User: What is the target?

Model: Bacterial histidinol dehydrogenase, an enzyme of histidine biosynthesis, possibly just one domain of it.

User: The target sequence is MDKIVGPGNAYVAAAKKLVFGQVAIDMIAGPSEVAIIADSTADPVFAAADMLAQAEHDEKAAAVLFTPDPDLAREVAAEIRRQIKPLPRKKIIQKSLSSFGAIIITADIDEAAALTNLFAPEHLELMVENPTNALRHIRSAGSVFLGSYTPEALGDYIAGANHILPTEGTARFSSPLGVYDFYKRMSVLSFSRAAFENLSEATRHFARMEGLCAHANSVQVRCKSGKN

The starting binder, an 83-residue miniprotein, is DNRWRARSVERRKDEKTGTYIFIFTLRLGDDTDPAHDKTIRVYVDPNGKQTVEPDPGIPKDQAKRQSAIAAVLAPNLRAREQQ

Co-folded model of the target and the binder:
């Protein structure tokens, strides 16, 4: 992935051929987006896996990383290249990341939050040292996933499984009320590592049954660590 | 703080040409005076070709960086619009 910050000129030209006509109309209506804000505490393996999971949905899906850490940005790009190789939907992922993917190195977390608010993603992951503090700067997102063990893939399958949240650890779904109603309402999820681990097998099974191997991978890469 | 940072974006469409115009408003540090705001305009024609025009009052190194960011975001913002 060669789009850390820069023009998508070659990819925009190729996408014009694909987008002209009926496909463009359908796709404007709606492939989902993920944005990730990550600082130096984030694991680049997790961030890369989550970008791949988003990109496997559709060539028009968007996966954007904002980080103030240029070393993390390079590591995530390298992990994307490594993790994509066995994925069955790699051609869709490659087109999605070429057209709508990006890794943007920001001056600080405040700029990352500001750009996220302009992007207004349907899904936002906060992989930062203090996710609840970063959340205070977010005004425009559909669902917000707090911490390194709350990948969007886990939230989607729990919501799709329809009614049971774990009673161990912290898993919450919330929206602002009152004076906050002048902002777009946002759903907020957070799982402890223990809660994530209890749900990981079921989530991987559901993802594989739907042919979403990058979603299964985003959960799987988090299962490997025996420390921390 | 001497950094210019994007604070808002406005979309306009030129109905005659079909060109989308994304106007990013940038502000220097903690400045609160909107008369001091500067813009970066991203033009996206119906074929997806982009032209980026930063305000010449933005220092060139920052204008280059902020223009690259705006160019990356504009396709995603255009794709979200229903036509």
């Amino acid at each position: 992935m060669d789009k850390i910050v820069g023009p998508g000129n070659a990819y925009v030209a190729a996408a014009k051929k694909l987008v002209f006509g009926q496909v463009a109309i359908d796709m404007i209506a709606g492939p989902s987006e993920v944005a990730i804000i990550a600082d130096s505490t984030a694991d680049p393996v997790f961030a890369a896996a989550d970008m791949l999971a988003q990109a496997e949905h559709d060539e028009k899906a968007a996966a954007v990383l904002f980080t103030p850490d240029p070393d993390l940005a390079r590591e995530v790009a390298a992990e994307i290249r490594r993790q994509i190789k066995p994925l069955p939907r790699k051609k869709i992922i490659q087109k999605s990341l070429s057209s709508f993917g990006a890794i943007i190195i920001t001056a600080d977390i405040d700029e990352a939050a500001a750009l996220t608010n302009l992007f207004a993603p349907e899904h936002l992951e906060l992989m930062v040292e203090n996710p609840t503090n970063a959340l205070r700067h977010i005004r425009s997102a559909g669902s917000v996933f707090l911490g390194s063990y709350t990948p969007e893939a886990l939230g989607d399958y729990i919501a799709g499984a329809n009614h049971i949240l774990p009673t161990e650890g912290t898993a919450r779904f919330s929206s602002p009320l009152g004076v906050y109603d002048f902002y777009k309402r946002m759903s907020v999820l957070s799982f402890s590592r223990a809660a994530f681990e209890n749900l990981s097998e079921a989530t991987r099974h559901f993802a594989r049954m739907e042919g979403l191997c990058a979603h299964a991978n985003s959960v799987q890469v988090r299962c490997k660590s025996g420390k921390n | 703080d001497n950094r210019w940072r994007a604070r808002s974006v406005e979309r306009r469409k030129d109905e005659k040409t079909g060109t989308y115009i994304f106007i990013f408003t940038l502000r220097l540090g903690d400045d609160t005076d909107p008369a001091h705001d500067k813009t970066i305009r991203v033009y996206v024609d119906p074929n997806g070709k982009q032209t980026v025009e930063p305000d010449p009052g933005i220092p060139k190194d920052q204008a280059k960086r902020q223009s690259a960011i705006a160019a990356v975001l504009a396709p995603n913002l255009r794709a979200r619009e229903q036509q």

Where does it sit?

Model: Its helix and strands meet a hydrophobic patch of target F100, I104, L115, L118 and F119, flanked by acidic E33, D108 and E111. All structures and binding effects here are computed, not observed.

User: Each mutant builds on the parent, the best design so far. Binder F24, on a strand, rests against target L118, and I69, on the helix, against I104 and L115. Is F24V with I69M expected to increase affinity?

Model: No, a large decrease is expected, with no reliable placement of the binder. Both changes reshape hydrophobic contacts, so neither can be singled out.

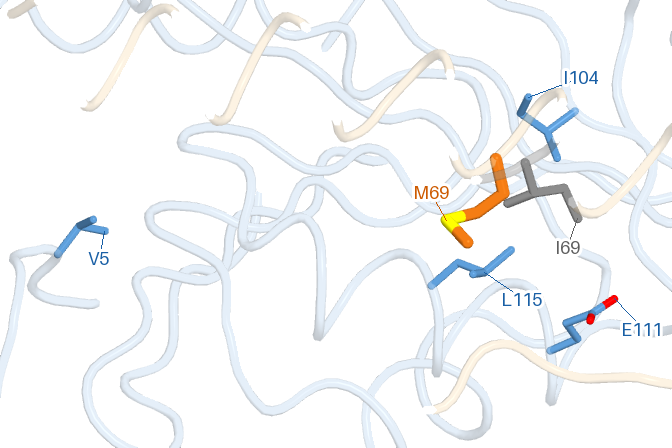
I69M near target I104, E111 and L115, with the old side chain gray, the new one orange and target residues blue. Each close-up shows one of several predicted models, with close polar atoms joined by dashes; the text goes by what most predictions agree on, which may be fewer bonds.

User: Binder R7, on a strand, grazes target L118. Is R7L with F24I a predicted improvement?

Model: No, it's a big step backward, again without a trustworthy pose. Isoleucine may not replace the ring against L118, though R7L could also be responsible.

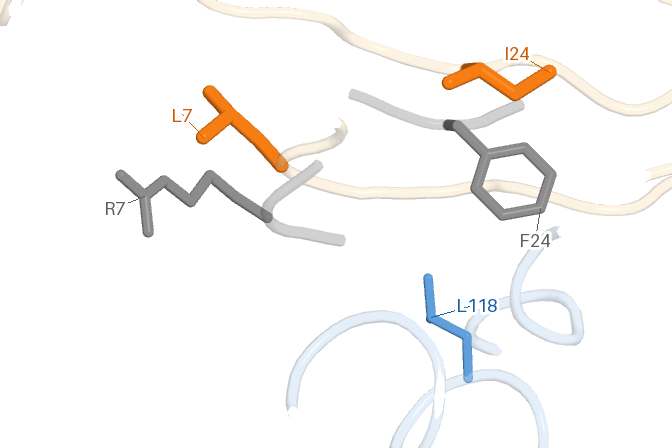
R7L and F24I with target L118.

User: On the binder helix, P75 brushes target F100, and L77 brushes L118 and F119. Does P75R with L77A leave predicted affinity intact?

Model: It actually increases, making this the parent. The binder shifts, and R75 lies against target S99 and F100, hydrogen-bonding to the backbone of S99, F100 and G101. A77 has no lasting contact. Arginine's reach to backbone oxygens, or removing proline from a helix, could explain the gain.

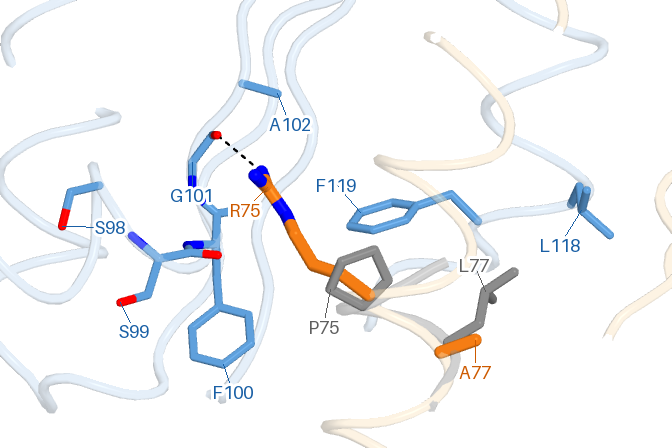
P75R and L77A near target S99, F100, G101, L118 and F119.

User: Binder F24 now only skims target L115, while N76, on the helix, contacts F119. Is F24A with N76V predicted to be beneficial, detrimental or neutral?

Model: Detrimental. V76 still meets F119, but A24 loses touch, and R75 loses its bond to target G101. Either change could be unsettling the helix.

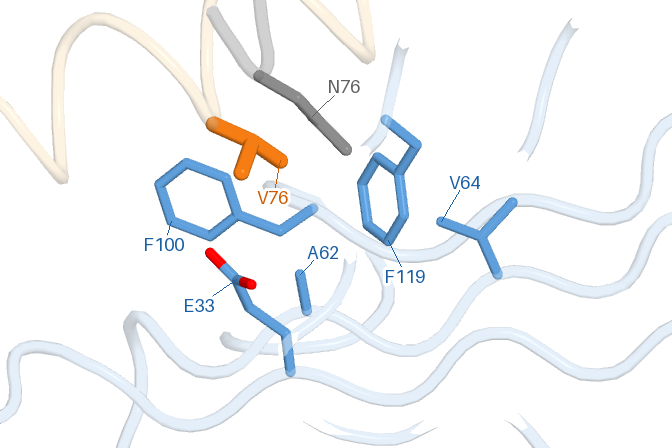
N76V near target E33, F100 and F119.

User: Binder F22, on a strand, leans on target L118. Does F22T make the modelled association less stable?

Model: No, stability is about the same, and the parent stays. T22 leaves the interface and the pose shifts, so the ring's contact seems dispensable.

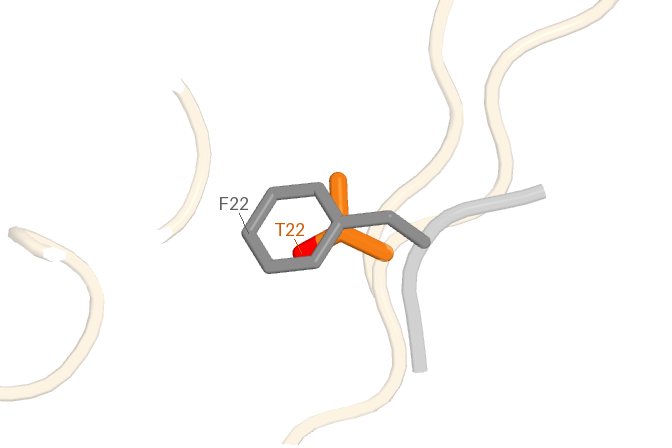
F22T, with the old binder overlaid on the new pose and no target residue close enough to draw.

User: True or false: F24D alone, replacing that light touch on target L115, would boost predicted affinity.

Model: False; it goes down. D24 makes no stable contact, and binder R11 and F22 lose target L118, though L73 gains it. The ring may support the strands facing this hydrophobic patch, a job ill suited to a charge.

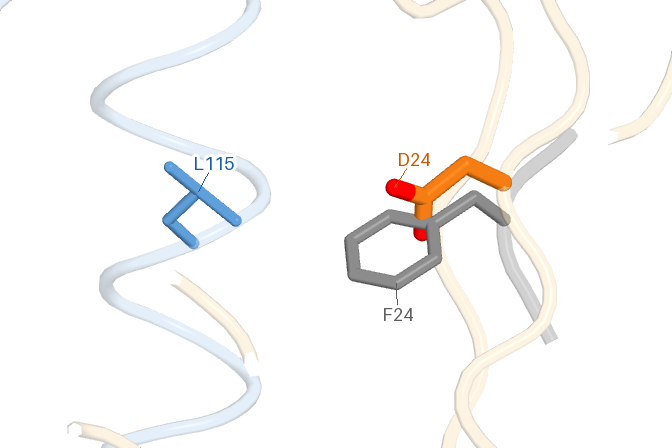
F24D with target L115.

User: Binder A77 has no persistent target contact. Is restoring leucine, A77L, expected to increase affinity?

Model: Yes, an increase is expected, and this becomes the parent. L77 only grazes target L118 and F119, while binder Q66 regains a hydrogen bond to E111. Leucine may help seat the helix. This also isolates P75R as the source of the earlier gain.

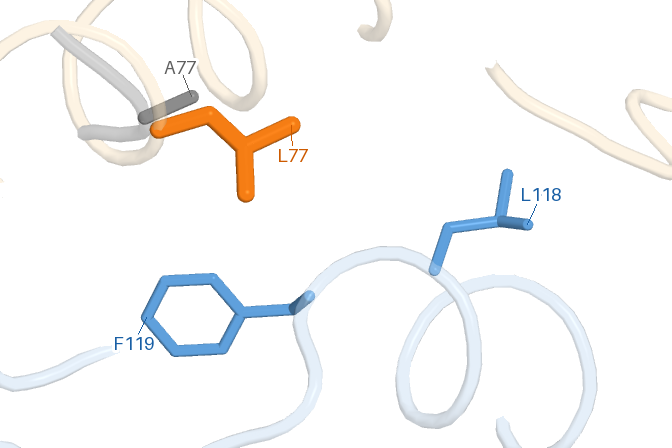
A77L beside target L118 and F119.

User: Binder R80, on the helix, forms a salt bridge with target E33 and hydrogen-bonds to the backbone of F119 and A120. Is R80L a predicted improvement?

Model: No, it's a major step backward, with no dependable pose. Leucine offers neither charge nor side-chain hydrogen bonds, so an anchor is probably lost.

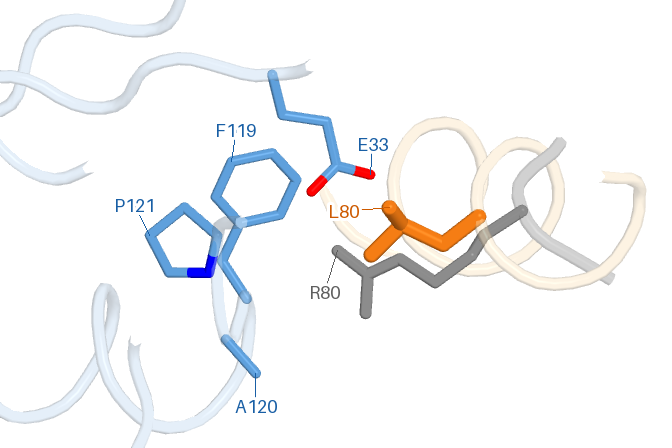
R80L overlaid on the earlier pose, near target E33, F119 and A120.

User: Binder F24 is back against target L118, and A79, on the helix, sits against F100. Does F24N with A79F leave predicted affinity intact?

Model: No, it drops sharply, and the binder cannot be placed with confidence. A ring at 79 may crowd F100, but F24N could account for the loss too.

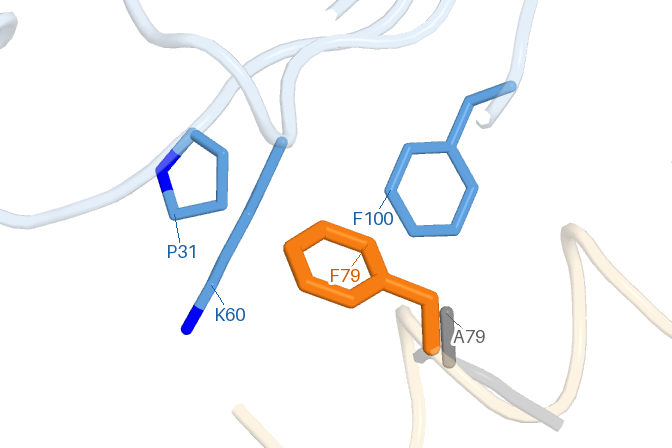
A79F near target P31, K60 and F100.

User: Binder R65, on the helix, hydrogen-bonds to the target's I105 backbone and pairs with E111. Which predicted label fits R65H: beneficial, detrimental or neutral?

Model: Neutral, so the parent stays. H65 just brushes I105, suggesting that the salt bridge adds little.

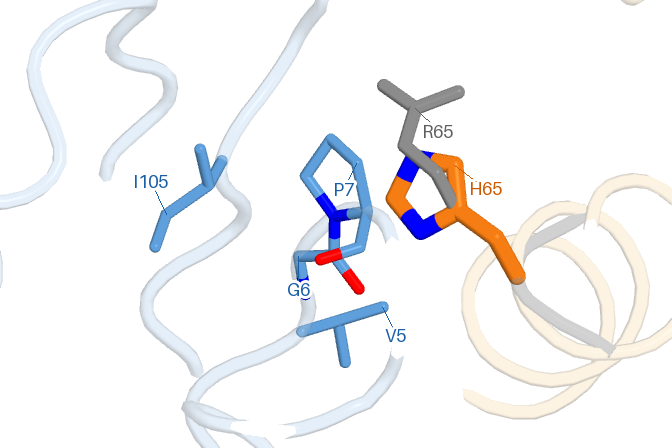
R65H near target P7 and I105, with the old binder overlaid on the new pose.

User: Binder S8, on a strand, skims target L118, and V72, on the helix, nestles against A102 and I104. Does S8G with V72D destabilize the modelled association?

Model: Yes, it becomes far less stable. G8 still skims L118, while D72 keeps A102 but loses I104. Burying a charge there is probably costly, although glycine could also loosen the strand.

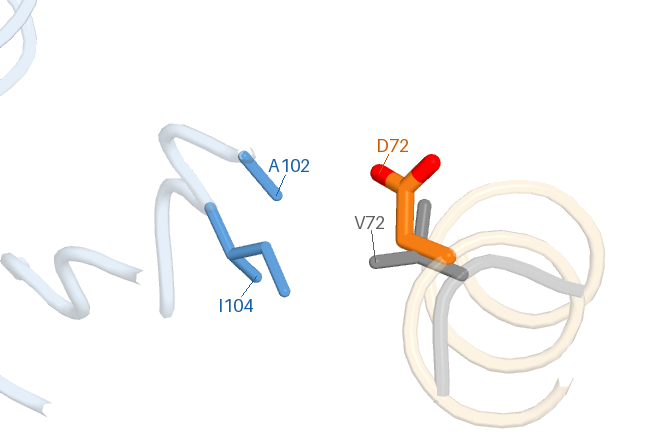
V72D beside target A102 and I104.

User: Binder R75 lies along target S99 and F100, bonding to the backbone of S99 and G101. True or false: R75L would boost predicted affinity.

Model: False; it goes far down. L75 hardly reaches S99 and F100, and binder R80 loses its bond to A120. Leucine suits a helix, so arginine's advantage likely comes from its hydrogen bonds, beyond simply replacing proline.

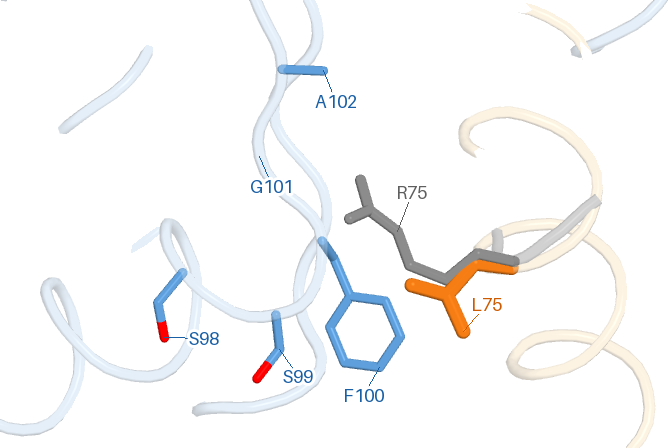
R75L near target S99, F100 and G101.

User: Binder Q66 hydrogen-bonds to target E111, and Q83, at the chain's end, touches P31. Is Q66H with Q83Y expected to increase affinity?

Model: No, little difference is expected, and the parent stays. H66 only grazes E111, Y83 covers target G30 and P31, and binder V72 loses I104. Both positions may be tolerant, or the effects may cancel.

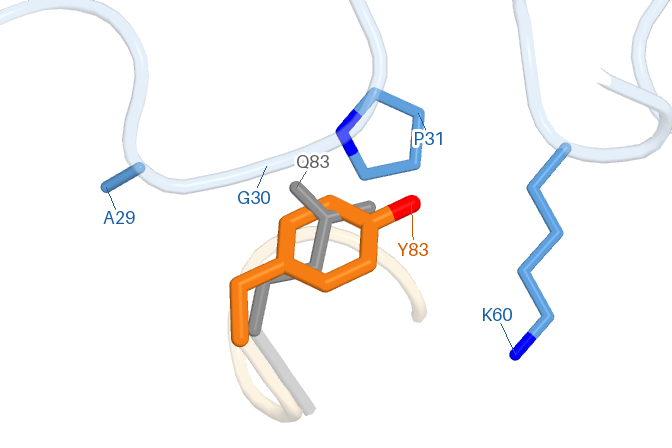
Q83Y near target G30 and P31.

User: Binder R65 engages target I105 and E111, and R80 engages E33, F119 and A120. Is R65H with R80A a predicted improvement?

Model: No, it's a long step backward. H65 keeps the I105 backbone bond, but A80 merely brushes E33. Since R65H alone is neutral, losing R80's polar contacts is the likely cause.

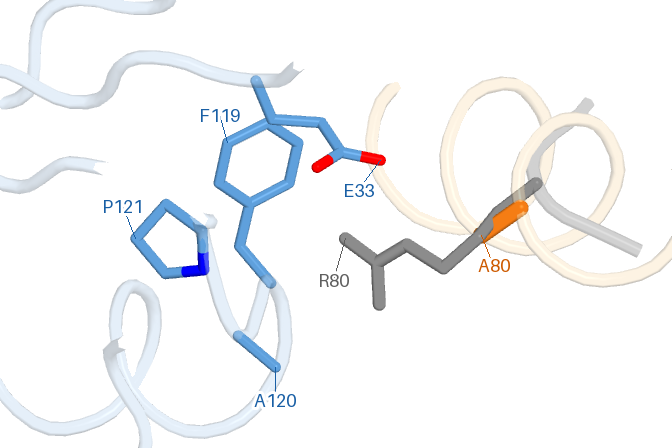
R80A near target E33, F119 and A120.

User: Does R7M with R65M, replacing the binder's light contact with target L118 and its bonds to I105 and E111, leave predicted affinity intact?

Model: No, it drops steeply, leaving no credible pose. Unlike histidine, methionine cannot donate a side-chain hydrogen bond to I105. But both mutants replacing R7 fare badly, so the cause is unresolved.

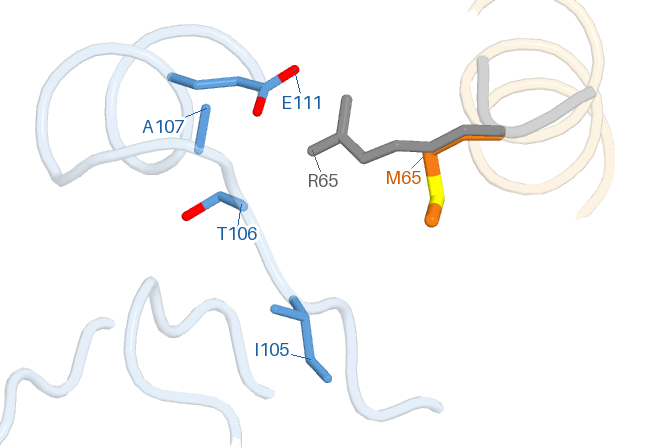
R65M overlaid on the earlier pose, near target I105 and E111.

User: Binder S8 makes only slight contact with target L118. Is S8F predicted to be beneficial, detrimental or neutral?

Model: Strongly detrimental. F8 still only skims L118, so the contacts don't explain it.

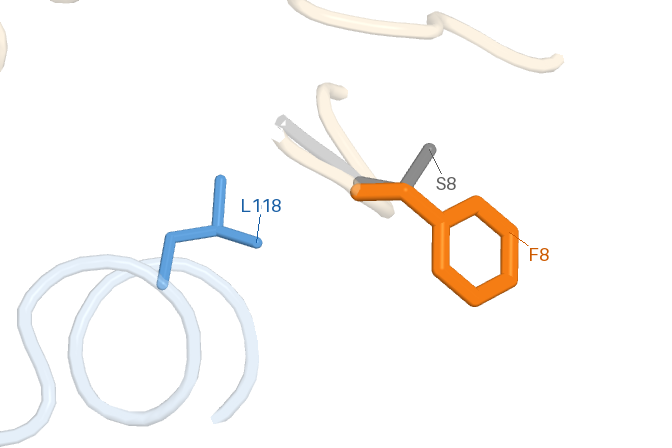
S8F with target L118.

User: Which design is best overall?

Model: The parent left by A77L, which differs from the start only by P75R and is predicted to bind far better. Its sequence is DNRWRARSVERRKDEKTGTYIFIFTLRLGDDTDPAHDKTIRVYVDPNGKQTVEPDPGIPKDQAKRQSAIAAVLARNLRAREQQ

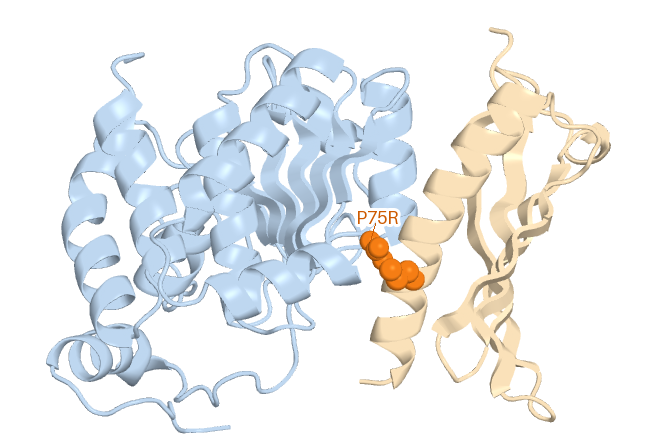
The final complex, with the target pale blue, the binder pale orange and the changed side chain as orange spheres.

User: What does this target want from a binder?

Model: The predictions favor a helix anchored by arginines: R75 bonding to the target backbone at S99 and G101, and R80 engaging E33 and the backbone of F119 and A120. They favor leucine over alanine at binder position 77 and keeping F24 near target L118. Hydrophobic I69 and V72 against target I104, and small A79 against F100, look worth retaining, though the evidence comes only from paired changes.

Binder position 65 accepts histidine, and 22, 66 and 83 appear adaptable. The predictions argue against nonpolar replacements at 75 or 80, aspartate at 24 and phenylalanine at 8, and less firmly against a charge at 72 or replacing R7.